# Minibinder substitutions against very-short-patch-repair endonuclease

A tyrosine on a strand of very-short-patch-repair endonuclease marked the site, which extended across neighboring helices bearing both nonpolar and charged side chains. The binder was a 63-residue miniprotein with three helices. All structures and outcomes reported here came from a structural model and are plausible but untested predictions.

Target sequence: MSGFNANRVEVVRPGVSRTYAHLRVRRRVVPKDQLVRIGIYPVTSLERTLVDVARDCPLELAVPMLDHALRGQSTTLPALGSAVERCAEVVGTRMVETALELADERRESVAESICAVRFFEHGVVGFVPQVNIFDAEHWLGRVDFCCEEAKVVVEVDGMGKYSLGSGDPGRELEKEKLRESAITAAGYRVVRLTWRQLFRSEPFARIRSVTAERLASI

Starting binder: EEKAIIYLKVYIIAYFISKEEKFSKEYLKKLIRRSNKNIKKYGGPELSEEDIEEIIKFLRKIF

Each design was made from, and compared with, the best so far, called the reference. Binder residues are identified by position, while labels such as Y41 always denote target residues.

## 1. Positions 8 and 17

The substitutions were L to A at position 8 and I to M at position 17, both in the first helix. The leucine had rested against I38 and V43, while the isoleucine had no consistent contact. The calculation disfavored this design. It yielded no reliable pose, possibly because alanine was too small to cover those nonpolar residues.

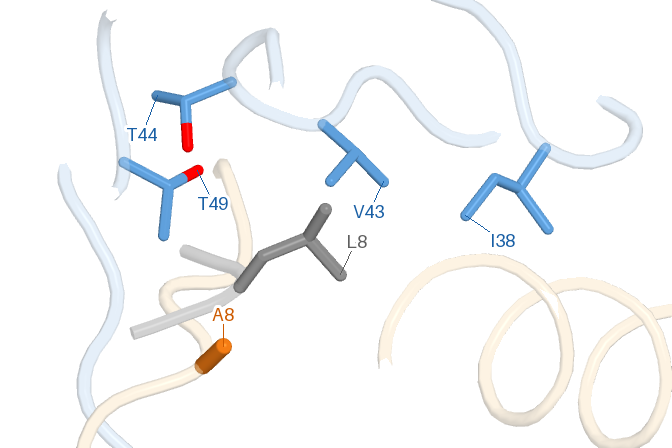
L to A at position 8 near I38, V43 and T49, with the old side chain gray, the new one orange and target residues blue. These views use one predicted model apiece and draw its polar contacts as dashes; the text counts only contacts that most of the models share.

## 2. Positions 8 and 58

L to V at position 8 accompanied F to I at position 58, in the third helix. Both original residues touched I38, and the leucine also met V43. The pair was disfavored, and its placement was uncertain. Shrinking two side chains together may have left I38 poorly covered.

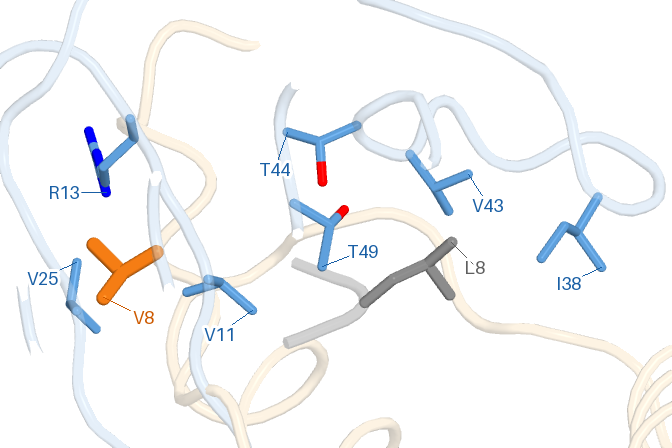
L to V at position 8, overlaid on the reference pose, with I38, V43 and T49.

## 3. Positions 35 and 54

This design combined S to Y at position 35 with E to F at position 54. The serine, in the second helix, lay against V9, and the glutamate grazed I38 and G39. The calculation disfavored it. No dependable pose emerged, so crowding by the two rings remained a conjecture.

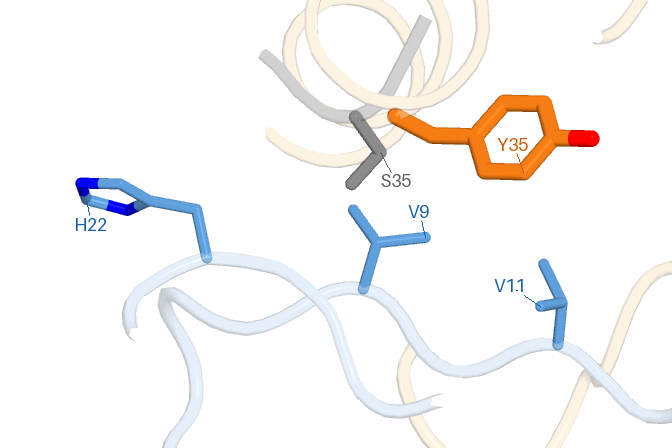
S to Y at position 35, with V9, V11 and H22.

## 4. Positions 16 and 42

F to E at position 16 replaced a ring lying against P64, M65, H68 and V110. Y to I at position 42 replaced one that hydrogen-bonded to Y20 and touched L23 and V25. The result was disfavored and could not be placed reliably. Burying a carboxylate in a largely nonpolar patch was one likely cost.

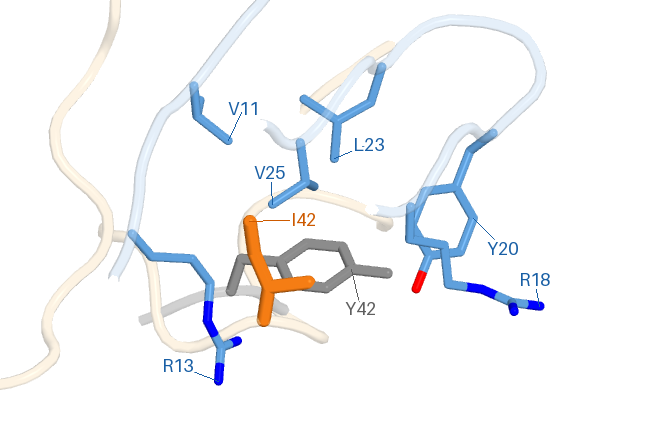
Y to I at position 42, with Y20, L23 and V25.

## 5. Positions 4, 34, 45 and 54

The substitutions were A to L at position 4, R to M at position 34, P to V at position 45 and E to L at position 54. The arginine had contacted H22 and the proline Y41, while the others only brushed the target. The calculation disfavored the set. With no trustworthy pose, the cause was unclear.

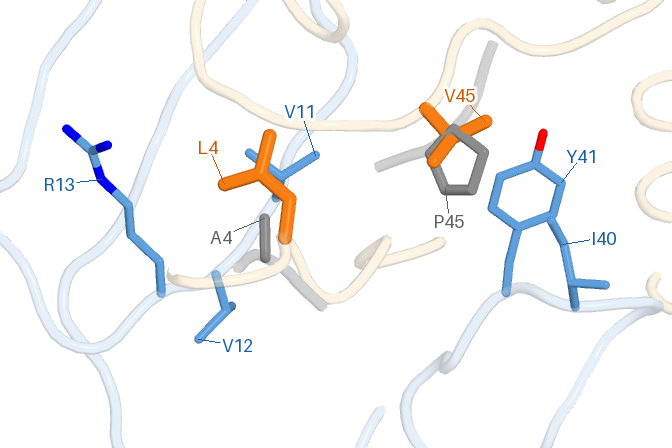
A to L at position 4 and P to V at position 45, with V12, R13 and Y41.

## 6. Positions 8 and 17

L to R at position 8, the contact with I38 and V43, was paired with I to T at position 17, which had no regular partner. This design was disfavored and lacked a reliable pose. Arginine, like the smaller residues tried there, probably matched that nonpolar surface less well than leucine. The starting binder remained the reference.

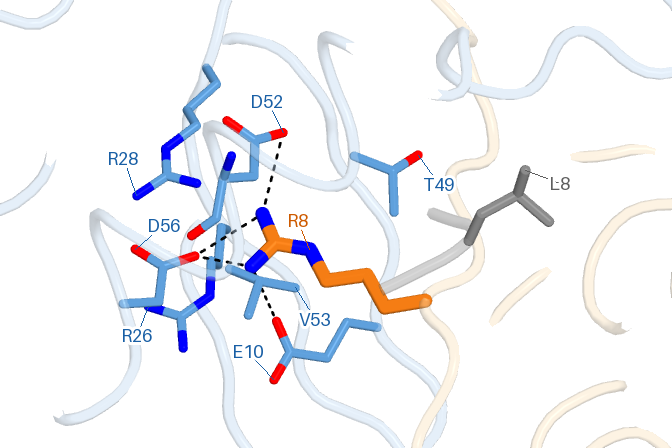
L to R at position 8, with R28, T49, D52 and D56.

## 7. Positions 10 and 12

The first helix received V to D at position 10 and I to A at position 12. The valine had touched V9 and E10, and the isoleucine T49 and M65. The calculation strongly favored this design, which became the reference.

The aspartate kept only V9, and the alanine scarcely reached its two neighbors. However, lysine at position 9 gained D52 and phenylalanine at position 63 gained L50 and M65, while tyrosine at position 7 lost hydrogen bonds to E10 and D52. Less bulk may have let the helix seat better, although neither substitution was tested alone.

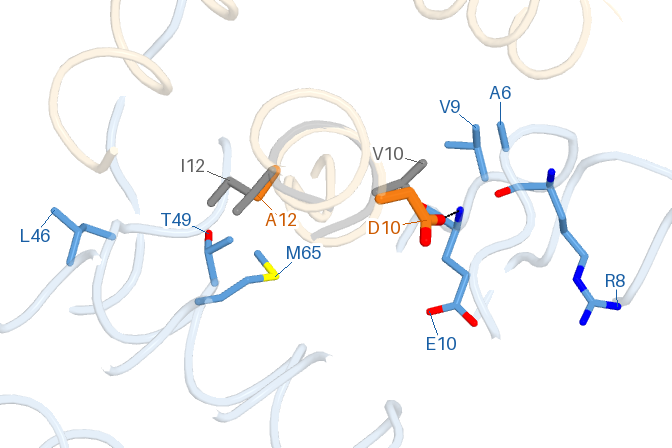
V to D at position 10 and I to A at position 12, with V9, E10, T49 and M65.

## 8. Positions 8, 9, 13 and 42

This design carried L to M at position 8, K to F at position 9, I to F at position 13 and Y to H at position 42. The leucine had met V43 and T49, the lysine formed a salt bridge with D56, and the isoleucine sat among F4, V53, L61 and M65. The tyrosine only grazed L23.

The combination was strongly disfavored, with no credible pose. Losing the charge pair and crowding the helix face were both plausible causes.

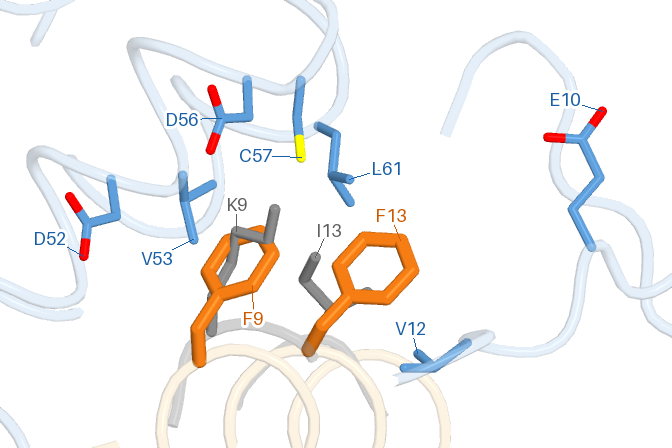
K to F at position 9 and I to F at position 13, with D52, V53, D56 and L61.

## 9. Positions 13, 17, 47 and 58

I to L at positions 13 and 17 joined L to K at position 47 and F to S at position 58. Both isoleucines had touched F4, the leucine Y41, and the phenylalanine V36, I38 and L46. The calculation strongly disfavored this design and could not place it reliably. Polar replacements at positions 47 and 58 may have sacrificed too much hydrophobic contact.

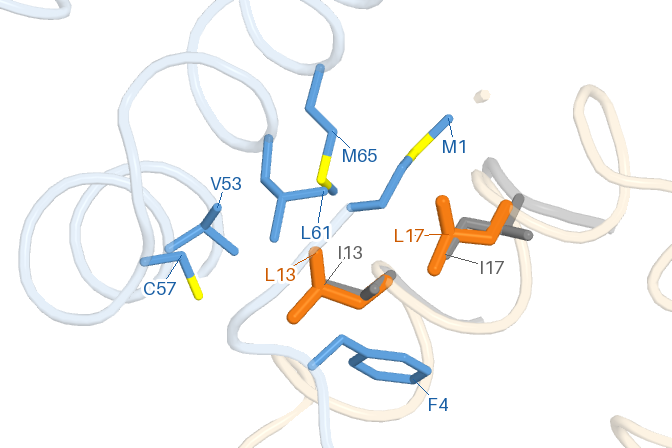
I to L at positions 13 and 17, with F4, V53, L61 and M65.

## 10. Positions 2, 6, 12 and 31

The substitutions were E to M at position 2, I to L at position 6, A to F at position 12 and L to M at position 31. Only the isoleucine had made substantial contact, touching Y41 and V43 and forming backbone hydrogen bonds with P42 and T44. The set was strongly disfavored.

Leucine at position 6 kept the side-chain contacts but lost both bonds. The new phenylalanine pressed against L46, T49 and M65, and neither methionine engaged the target. The ring may have wedged the binder away from the strand, or the extended backbone may have suited a β-branched residue better than leucine.

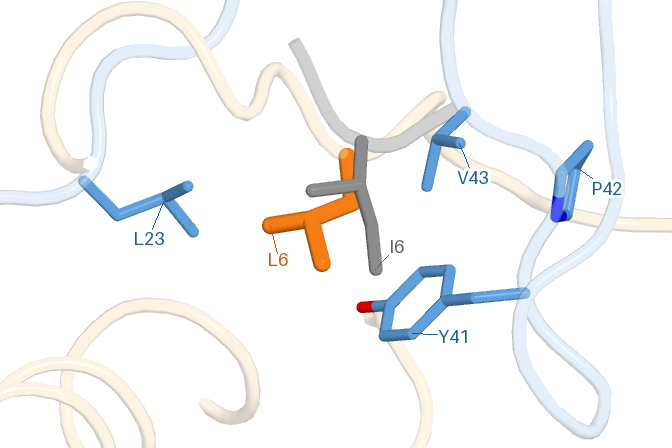
I to L at position 6, with Y41, P42 and V43.

## 11. Positions 3 and 21

K to P at position 3 was combined with E to Q at position 21. The lysine, in the N-terminal loop, had no consistent contact, and the glutamate brushed M159. Favored by the calculation, this design became the reference. The proline lay against I40, Y41 and P42, whereas the glutamine had no lasting contact. Proline's rigid, nonpolar ring was therefore the likelier contributor.

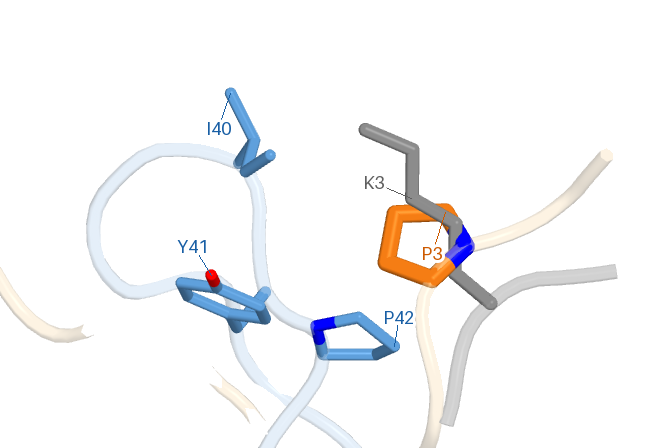
K to P at position 3, with I40, Y41 and P42.

## 12. Positions 7 and 20

Y to D at position 7 came with E to Q at position 20. The tyrosine had touched E10, V12, R28 and T44 and hydrogen-bonded to R28 and R48, while the glutamate met V110. The calculation disfavored the pair. Glutamine kept V110, but aspartate lost both arginine bonds and sat near E10 and D52, where like charges probably repelled.

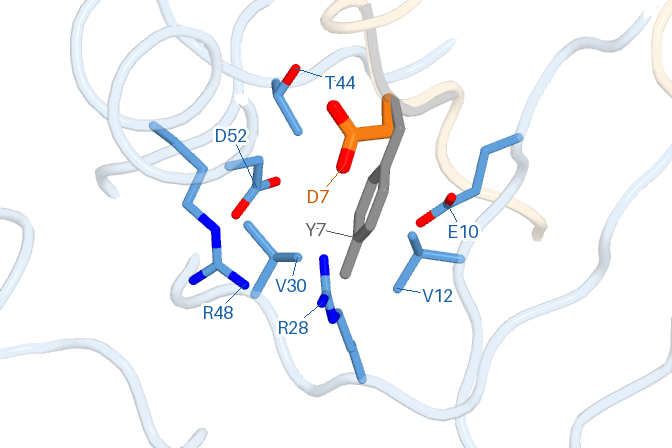
Y to D at position 7, with E10, R28, R48 and D52.

## 13. Positions 4, 35, 58 and 60

This design introduced A to P at position 4, S to I at position 35, F to W at position 58 and R to S at position 60. The alanine had touched V11 and R13, and the phenylalanine V36, S45 and L46. The serine was marginal and the arginine unengaged. The design was favored and became the reference.

The pose shifted, with proline against Y41 and tryptophan across V36, I38 and L46, while positions 35 and 60 had no stable contact. Better coverage of this nonpolar surface may have outweighed the loss of backbone bonds to E10 and V12, but no substitution could be credited alone.

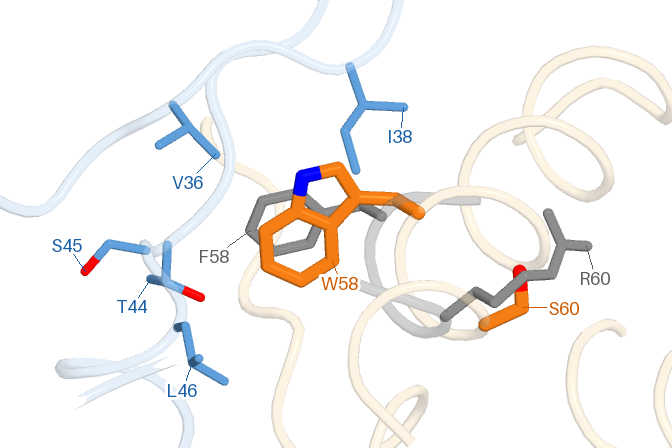
F to W at position 58 and R to S at position 60, with V36, I38 and L46.

## 14. Positions 2 and 63

The substitutions were E to P at position 2, which lacked a partner, and F to L at position 63, whose ring met L46, M65 and H68. The calculation was essentially indifferent, and the reference stood. In a shifted pose, leucine retained only H68, including a backbone hydrogen bond, and proline stayed unengaged. The terminal ring thus appeared dispensable.

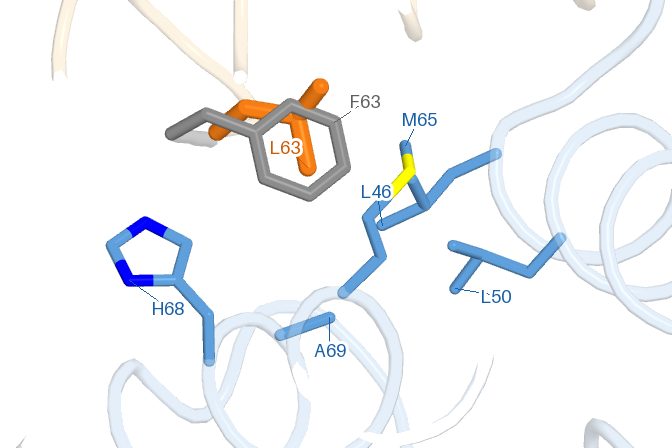
F to L at position 63, with L46, M65 and H68.

## 15. Positions 3, 9, 17 and 63

This design combined P to N at position 3, K to I at position 9, I to E at position 17 and F to Y at position 63. The old residues had contacted, respectively, I40 and Y41; D52, V53 and D56; M1 and F4; and L46, M65 and H68. The calculation strongly disfavored it.

The pose moved, and asparagine and tyrosine preserved their predecessors' contacts. Isoleucine, however, could not form the D56 salt bridge, and glutamate lost M1 and F4. Those losses were the likeliest causes.

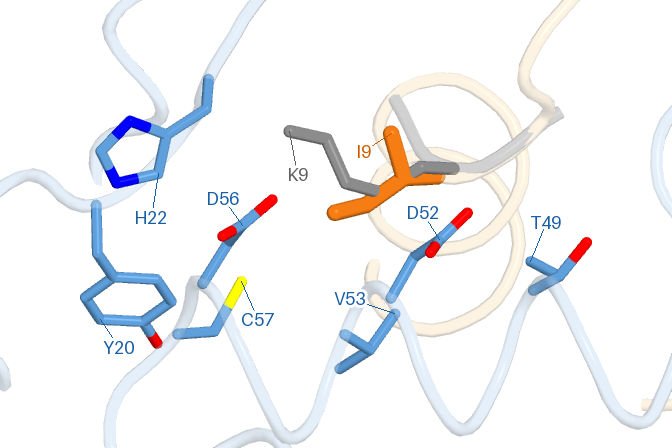
K to I at position 9, with D52, V53 and D56.

## 16. Positions 10 and 54

D to N at position 10 was paired with E to G at position 54. The aspartate had by now formed a salt bridge with R13, and the glutamate skimmed I38. Neither favored nor disfavored, the design was not retained. In an altered pose, asparagine touched L23 and hydrogen-bonded to the R24 backbone, perhaps offsetting the lost bridge.

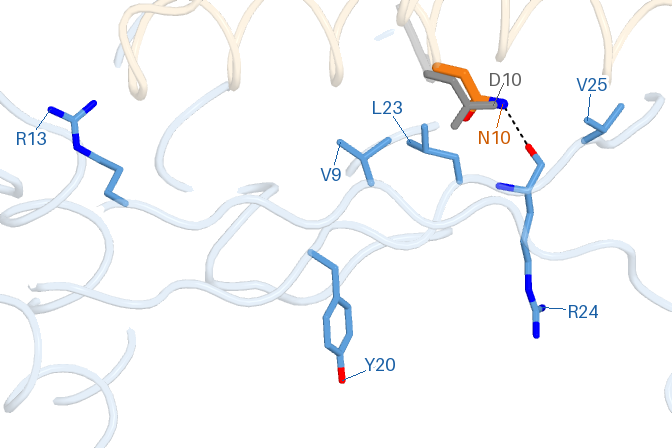
D to N at position 10, with R13, L23 and R24.

## 17. Positions 6 and 10

I to A at position 6, the contact with Y41 and V43, accompanied D to E at position 10, the partner of R13. The calculation disfavored this design. As the pose shifted, alanine kept V43 and the backbone bonds but lost Y41, and glutamate exchanged its salt bridge for contact with L23. Since asparagine had been tolerated without that bridge, the lost Y41 contact was the more likely cause.

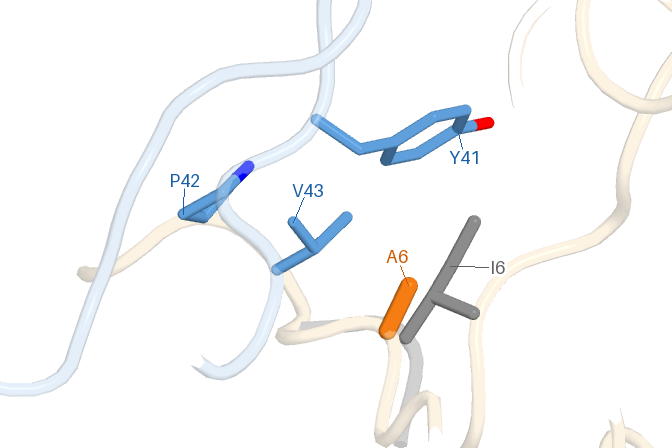
I to A at position 6, with Y41, P42 and V43.

## 18. Positions 9 and 51

The substitutions were K to R at position 9, which paired with D56, and D to K at position 51, which touched Y41. The calculation showed no clear preference, leaving the reference unchanged. Despite a pose shift and the nearby positive charge of R28, arginine kept the salt bridge, and lysine still met Y41. Either basic residue apparently suited position 9.

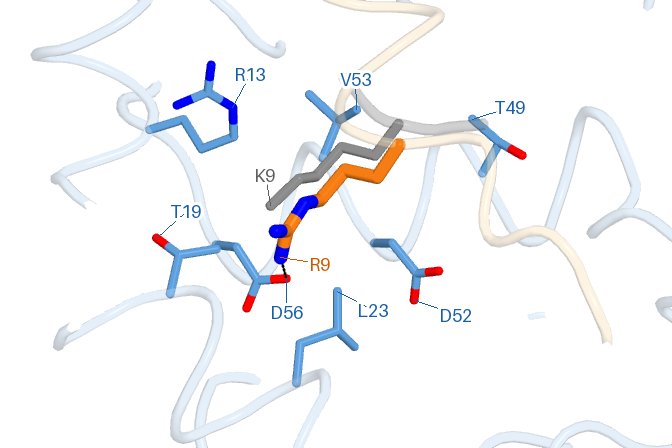
K to R at position 9, with D52, V53 and D56.

## Overall result

Design 13, which also carried the substitutions from designs 7 and 11, was the best. The calculation strongly favored it over the starting binder and predicted its interface with confidence.

Final binder: EEPPIIYLKDYAIAYFISKEQKFSKEYLKKLIRRINKNIKKYGGPELSEEDIEEIIKWLSKIF

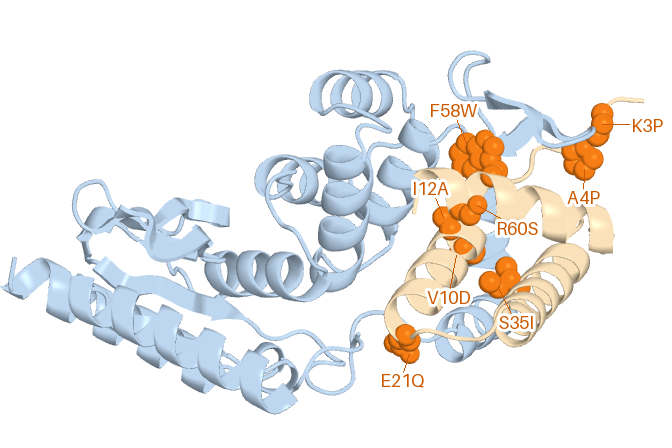
The final complex, with the target pale blue, the binder pale orange and side chains differing from the start as orange spheres.

## What the predictions favored

Along the target's strand, the predictions favored prolines at positions 3 and 4 against Y41, isoleucine at position 6 with backbone bonds to P42 and T44, tyrosine at position 7 beside R28, and leucine at position 8 against V43. A large aromatic at position 58 covered V36, I38 and L46.

Against the target's helices, they favored lysine or arginine at position 9 for D56, a short polar residue at position 10 and a small one at position 12. Hydrophobic side chains at positions 13, 16 and 17 covered the surface around F4 and M65.

Features to avoid were acidic residues at positions 7, 16 and 17, bulk at position 12, loss of the positive charge at position 9, and replacement of positions 6 and 8. Because every design combined substitutions, these individual preferences remained inferences.